Substitutions in a minibinder against a bacterial DUF1353 domain-containing protein

Our target is a bacterial DUF1353 domain-containing protein, with this sequence: MGKFNNKISAEFHPPKKWILERALTYQNADMEESALQSVGIKCPASKITCKKGFETDLASVPRGIWWSISPWDIARAAIIHDLLYKRIREYRAENDYADNPDLETVVNNYTAAKKAADDVFLMAMKDASPSVPNWKIKAAYYAVVCFGRWSIIPTKDNI

Our starting minibinder is: QVTREDIDMVRNLHNRLYEEIVALEEKRRHQGLSLEEEEELRMNRHIYIEVGKILRELIREYQ

Here is the predicted structure of the unmutated complex.
Amino acid sequence: MGKFNNKISAEFHPPKKWILERALTYQNADMEESALQSVGIKCPASKITCKKGFETDLASVPRGIWWSISPWDIARAAIIHDLLYKRIREYRAENDYADNPDLETVVNNYTAAKKAADDVFLMAMKDASPSVPNWKIKAAYYAVVCFGRWSIIPTKDNI
Amino acid sequence: QVTREDIDMVRNLHNRLYEEIVALEEKRRHQGLSLEEEEELRMNRHIYIEVGKILRELIREYQ
Repeated sequence: MGKFNNKISAEFHPPKKWILERALTYQNADMEESALQSVGIKCPASKITCKKGFETDLASVPRGIWWSISPWDIARAAIIHDLLYKRIREYRAENDYADNPDLETVVNNYTAAKKAADDVFLMAMKDASPSVPNWKIKAAYYAVVCFGRWSIIPTKDNI
Repeated sequence: QVTREDIDMVRNLHNRLYEEIVALEEKRRHQGLSLEEEEELRMNRHIYIEVGKILRELIREYQ
């Protein structure tokens, strides 16, 4: 069972950008911290911190969710998930190159980290208050499990 | 409480899964798949079924 520190506070910058106005943290002792740590994601006290000023377009979550019923707690989970994916992209940008003698380890690390990040997303949505309908949780989780591999590929625009 | 937008979102996800499954099946037929790609195909097929169940339930509730 996990917990957020606060409700979301973010400023919208058209056309798609959100910027956090205060830190958002998610704490859960059940996270796969070793998988996250293998790509440089630190979880002191089983806590993930997304700092004030973090920019996101919430691209890892299907946009249709934002236009139906506005479930604030999916938004918080999505922000944490976007942070984790950004850290994975940074890890890959530094390490995922063809001549790396440790490339098999690098691939194993970011593959495990992606799985751990998607599981954090699932846990965080289940810890929402007010609760998020189960069908939304499942649909959002399945979307990132199946299609998130494209979102963890580093590009010049997403680092 | 189910809206048309809810149904459209899930239908779009379902359609995207179908397209991905077809692409992997085509690749398997012509080139073969890596072990990772075989696992991906198996996972996508399972999730396709589950998303289909969600979609049918939402349509039923909308009506």

Every structure here is a computed model of target and binder together, and every binding outcome is a prediction rather than a measurement.

We begin with E to W at position 50, in the binder's second helix, where the glutamate rests against the target's Y142. Checked in silico, this looks like a downgrade, so the starting design remains the current lead. The mutant has no reliable placement on the target; perhaps the indole is too bulky here.

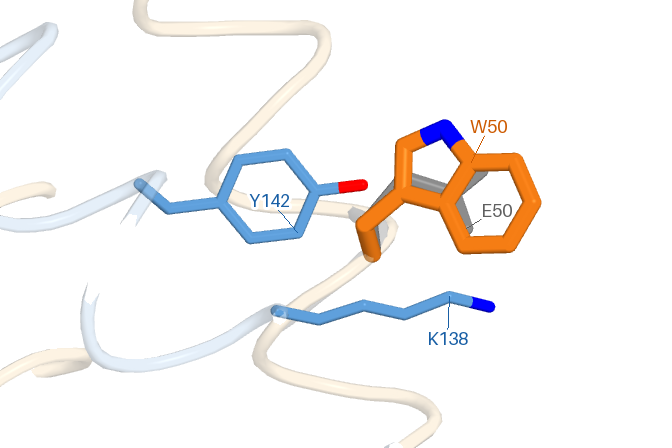
E to W at position 50, overlaid on the lead's pose, with the old side chain gray, the new one orange, and target residues K138 and Y142 blue. Here and below, any dashes link polar atoms that lie close in one sampled model; a bond that most other predictions lack is treated as absent in the text.

Next come L to I at position 17, in the first helix, and E to Y at position 39, in the second. The leucine touches target C146 and F147, while the glutamate has no steady partner. The predicted outcome is a large gain in binding, and this becomes the current lead. The isoleucine keeps the same partners, the tyrosine finds no lasting contact, and binder E40 now lies against target R149. A branched side chain may fit this hydrophobic patch better, but we cannot credit either substitution alone.

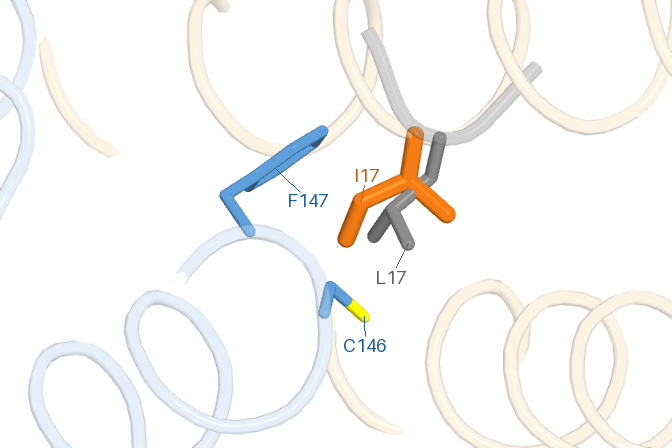
L to I at position 17, beside target C146 and F147.

Now take E to Q at position 40 with N to M at position 44, both in the second helix. The glutamate forms a salt bridge with target R149, and the asparagine grazes target C146. Relative to the current lead, predicted binding deteriorates, so we keep neither. The methionine reaches target C146 and F147, but the glutamine hardly meets the arginine. Losing both packing and charge pairing there may outweigh the added contact.

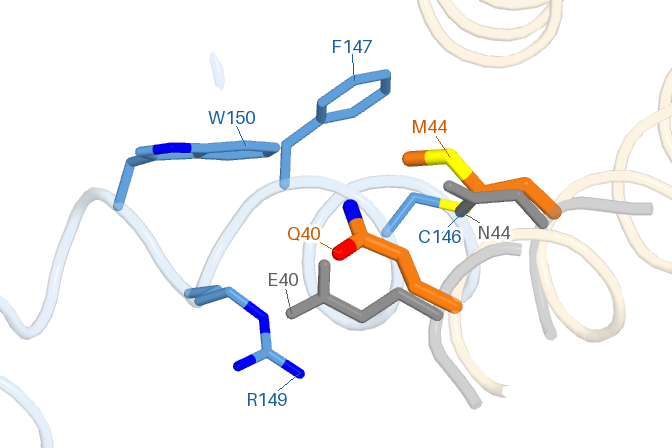
E to Q at position 40 and N to M at position 44, with target C146, F147, R149 and W150.

Consider L to F at position 58, late in the second helix, where the leucine leans on target W135. One would expect this mutant to bind far more weakly than the current lead. It settles into no convincing pose, possibly because a rigid ring cannot fit beside the tryptophan.

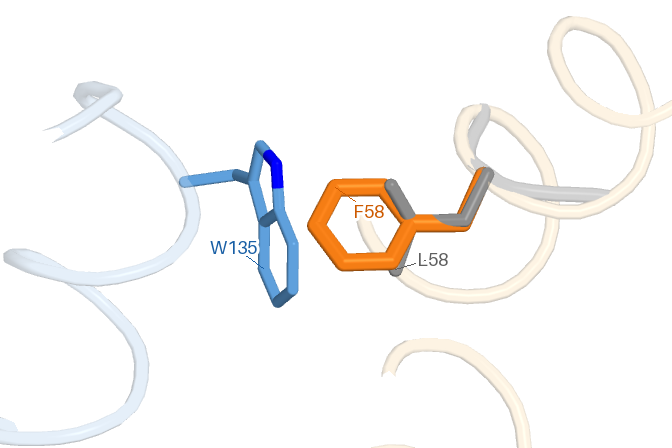
L to F at position 58, overlaid on the lead's pose near target W135.

The first helix also touches target W135, through a valine, and here we try V to I at position 10. After this substitution, the binder is predicted to bind tighter, and we carry it forward. The partner is unchanged, so the extra carbon may simply fill a little space in this version of the interface.

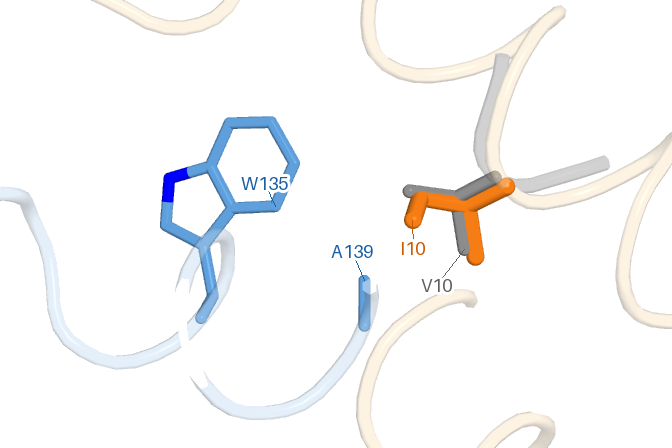
V to I at position 10, with target W135 and A139.

Staying in that helix, we pair D to I at position 6 with I to H at position 17. The aspartate sits against target W135, and the isoleucine against target C146 and F147. Introducing the pair is predicted to lower binding sharply, and the lead stands. No trustworthy pose emerges. A polar histidine may suit the hydrophobic patch poorly, though losing the aspartate could also matter.

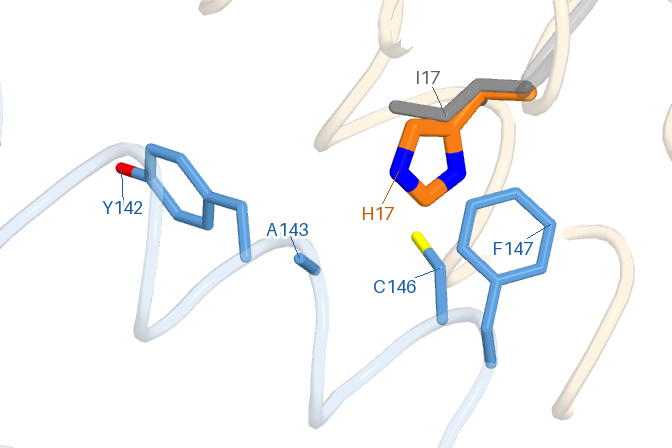
I to H at position 17, overlaid on the lead's pose near target Y142, A143, C146 and F147.

What about I to Y at position 17 with E to N at position 50? The isoleucine meets target C146 and F147, and the glutamate meets target Y142. By computation, this looks like a major downgrade. Without a dependable pose, we cannot tell whether the larger ring or the shorter asparagine is responsible.

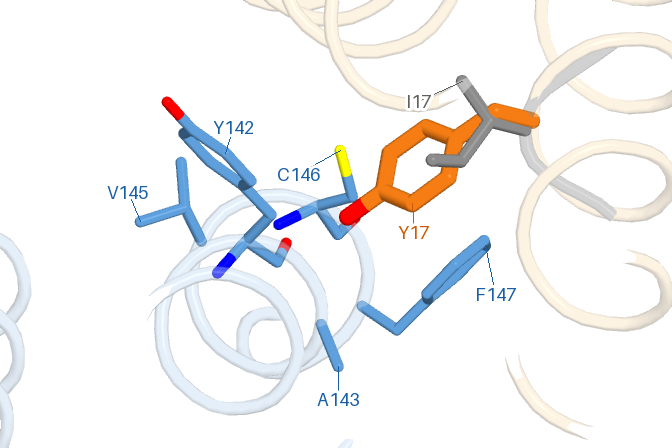
I to Y at position 17, overlaid on the lead's pose near target Y142, C146 and F147.

Another mutant combines D to Y at position 6 and E to Y at position 50, replacing acids that touch target W135 and Y142, respectively. The computed outcome is a large loss of binding. Again the placement is uncertain. Facing aromatic residues with more aromatics can sound attractive, but these rings may crowd the interface.

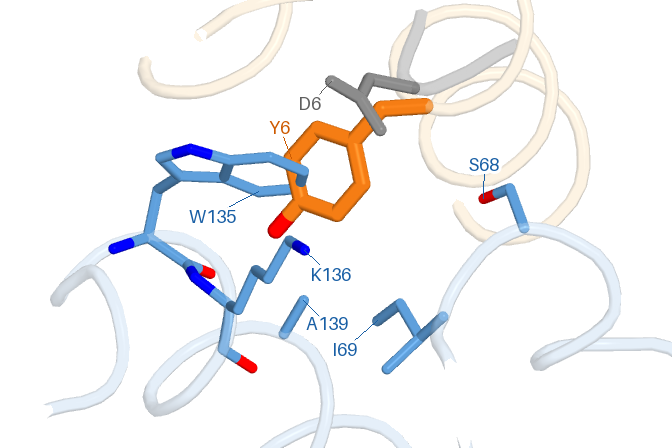
D to Y at position 6, overlaid on the lead's pose near target S68, W135 and K136.

We turn to M to A at position 9 and E to A at position 40. The methionine, in the first helix, contacts target I65, S68 and W135, and the glutamate pairs with target R149. Against the current lead, predicted binding improves, and we keep both. Binder A9 retains the contact with target I65, while binder A40 still nestles against the arginine. That salt bridge is thus dispensable in this combination; smaller side chains may let the helices seat more comfortably.

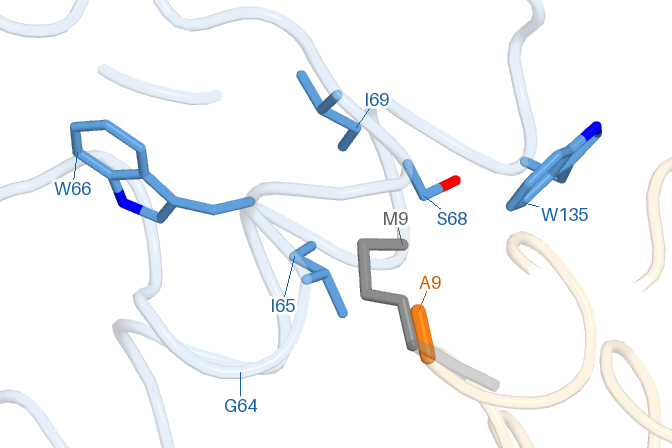
M to A at position 9, with target I65, S68 and W135.

On this background we try I to V at position 10, reversing the earlier substitution beside target W135. One would expect this mutant to bind about as tightly as the current lead, which keeps its isoleucine. The valine still touches the tryptophan, and binder Y39 picks up target T111. The value of the extra carbon seems to depend on its surroundings.

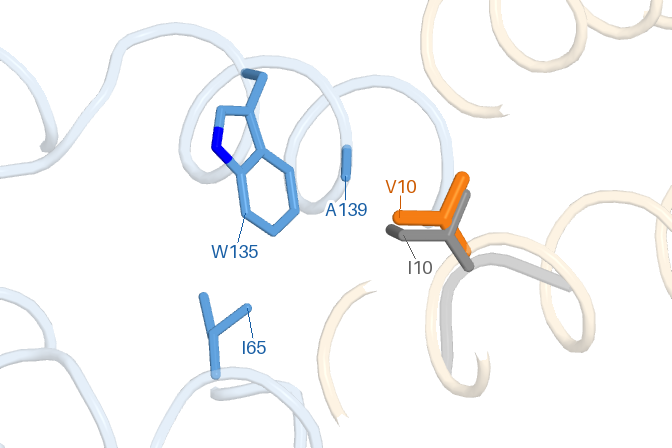
I to V at position 10, with target I65, W135 and A139.

Early in the second helix, we make L to F at position 35 and E to D at position 36. The leucine has no regular partner, and the glutamate only brushes target T111 and R149. Afterward, the binder is predicted to bind much as before, so the lead is unchanged. The phenylalanine skims target V107 and the aspartate hydrogen bonds to target Y110. A new hydrogen bond may do little more than replace one with water.

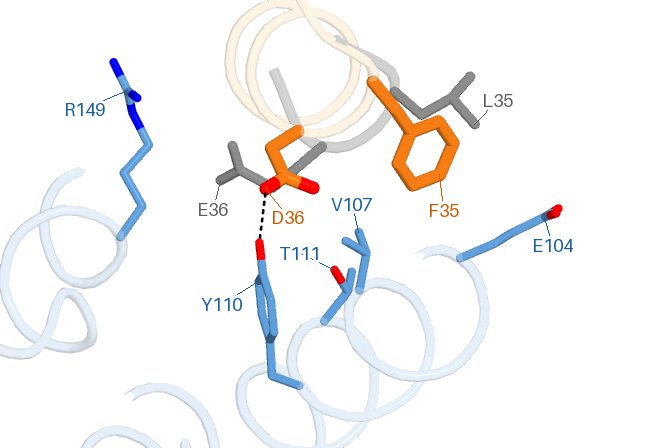
L to F at position 35 and E to D at position 36, with target V107, Y110, T111 and R149.

Now we pair A to V at position 9 with E to W at position 36. The alanine rests on target I65, and the glutamate lightly touches target T111 and R149. Introducing these is expected to lower binding, and we drop them. The tryptophan spreads over target T111, K114 and R149, but the valine only grazes target G64 and I65, and binder A40 loses the arginine. The added bulk may displace useful packing.

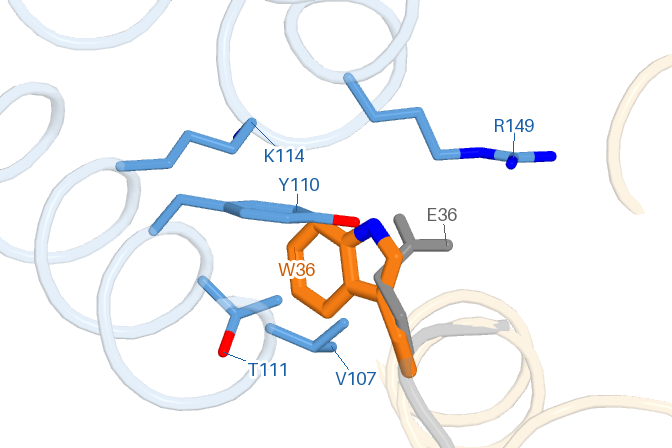
E to W at position 36, with target T111, K114 and R149.

Next door is E to L at position 37, where the glutamate just reaches target R149. In silico, this looks like a step down from the lead. The leucine finds no steady partner; binder E20 gains contact with target F147, while binder A40 again loses the arginine. Removing a nearby negative charge may shift that arginine unfavorably.

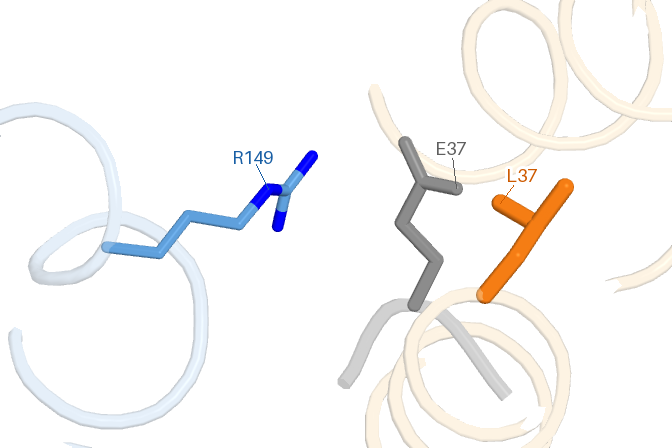
E to L at position 37, with target R149.

Farther along the second helix come I to A at position 47 and L to V at position 58. The isoleucine covers target Y142, V145 and C146, and the leucine touches target W135. The modelled outcome is a gain in binding, giving us a new lead. The alanine keeps Y142 and the valine keeps W135. Binder I54 loses target Y142, but binder L35, E36 and Y39 now settle on target V107, Y110 and T111, respectively. Together, the smaller side chains may let the start of this helix draw closer.

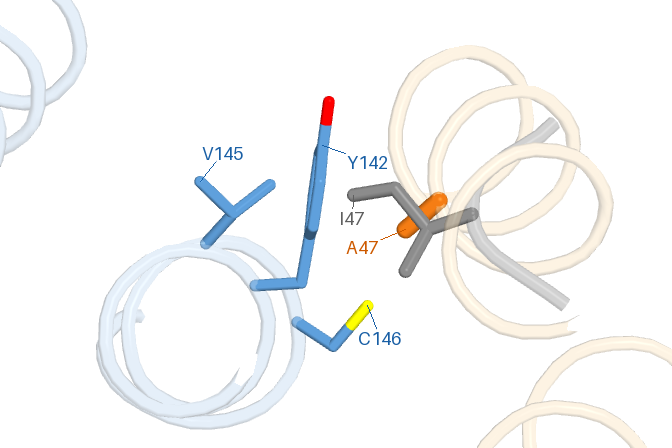
I to A at position 47, with target Y142, V145 and C146.

Back in the first helix, we try I to L at position 10 and I to Y at position 17. The former isoleucine touches target W135, the latter target C146 and F147. Compared with the current lead, predicted binding weakens. Those contacts survive, and the tyrosine adds target Y142 and a hydrogen bond to the backbone of target A143. Binder H46 also gains target Y142. Yet binder L13 loses target A139 and A143, suggesting that the ring makes room at that leucine's expense.

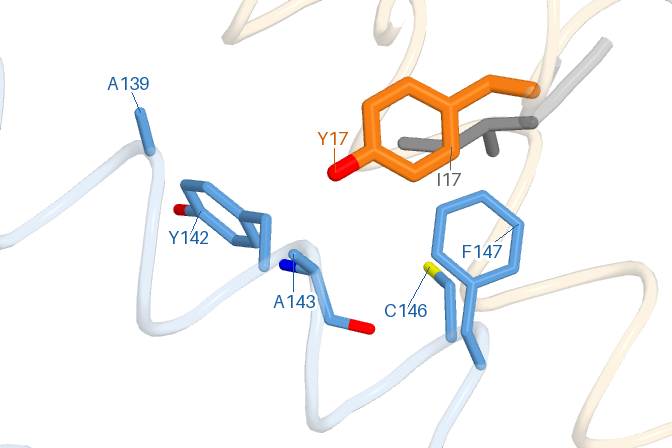
I to Y at position 17, with target A139, Y142, A143, C146 and F147.

Then take L to R at position 13 with E to K at position 36. The leucine lies over target A139 and A143, while the glutamate touches target Y110 and forms a salt bridge with target R149. Introducing both is predicted to lower binding greatly, and we keep neither. There is no credible pose to inspect, but burying a charge against the alanines, or bringing lysine near the target's arginine, could each be costly.

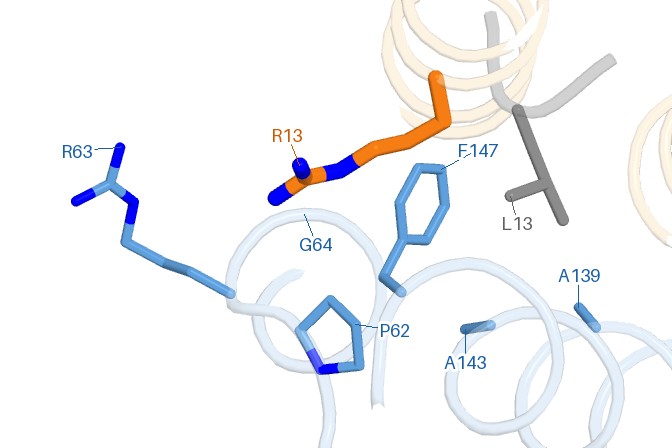
L to R at position 13, overlaid on the lead's pose near target G64, A139, A143 and F147.

The best design overall therefore carries A9, I10, I17, Y39, A40, A47 and V58. Its interface is confidently modelled, and it is predicted to bind far better than the start. Its sequence is: QVTREDIDAIRNLHNRIYEEIVALEEKRRHQGLSLEEEYALRMNRHAYIEVGKILREVIREYQ

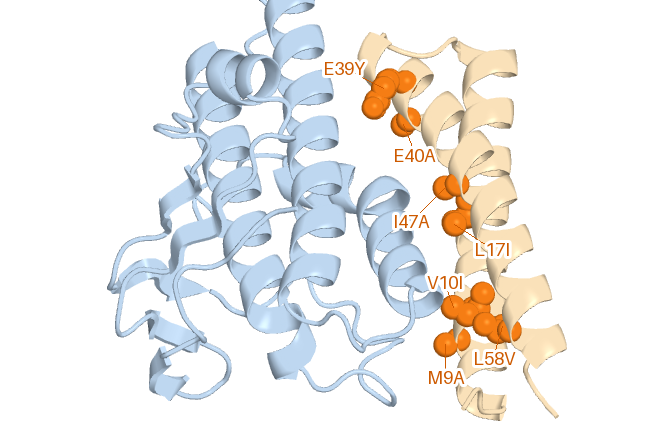
The whole final complex, with the target pale blue, the binder pale orange, and side chains that differ from the start as orange spheres.

So what does this target want? The predictions favor moderately sized aliphatic side chains along its hydrophobic helix: binder I10, I54 and V58 around target W135, binder L13 over target A139 and A143, and binder I17 against target C146 and F147. Binder A47, E50 and V51 surround target Y142, while binder R16, M43 and N44 meet target F147, V145 and C146, respectively.

At the edges, they favor acidic binder residues, with E20 and E36 pairing with target R149, and D6 hydrogen bonding to target S68. Binder L35 and Y39 extend the packing to target V107 and T111. Alanine is favored at binder positions 9, 40 and 47, though each arrives alongside another substitution.

The predictions disfavor large rings at binder positions 50 and 58, and leucine at 37. With less certainty, because the substitutions come in pairs, they also disfavor histidine or tyrosine at 17, hydrophobic replacements at 6, and positive charge at 13 or 36. Overall, they favor a close fit of both helices over extra bulk.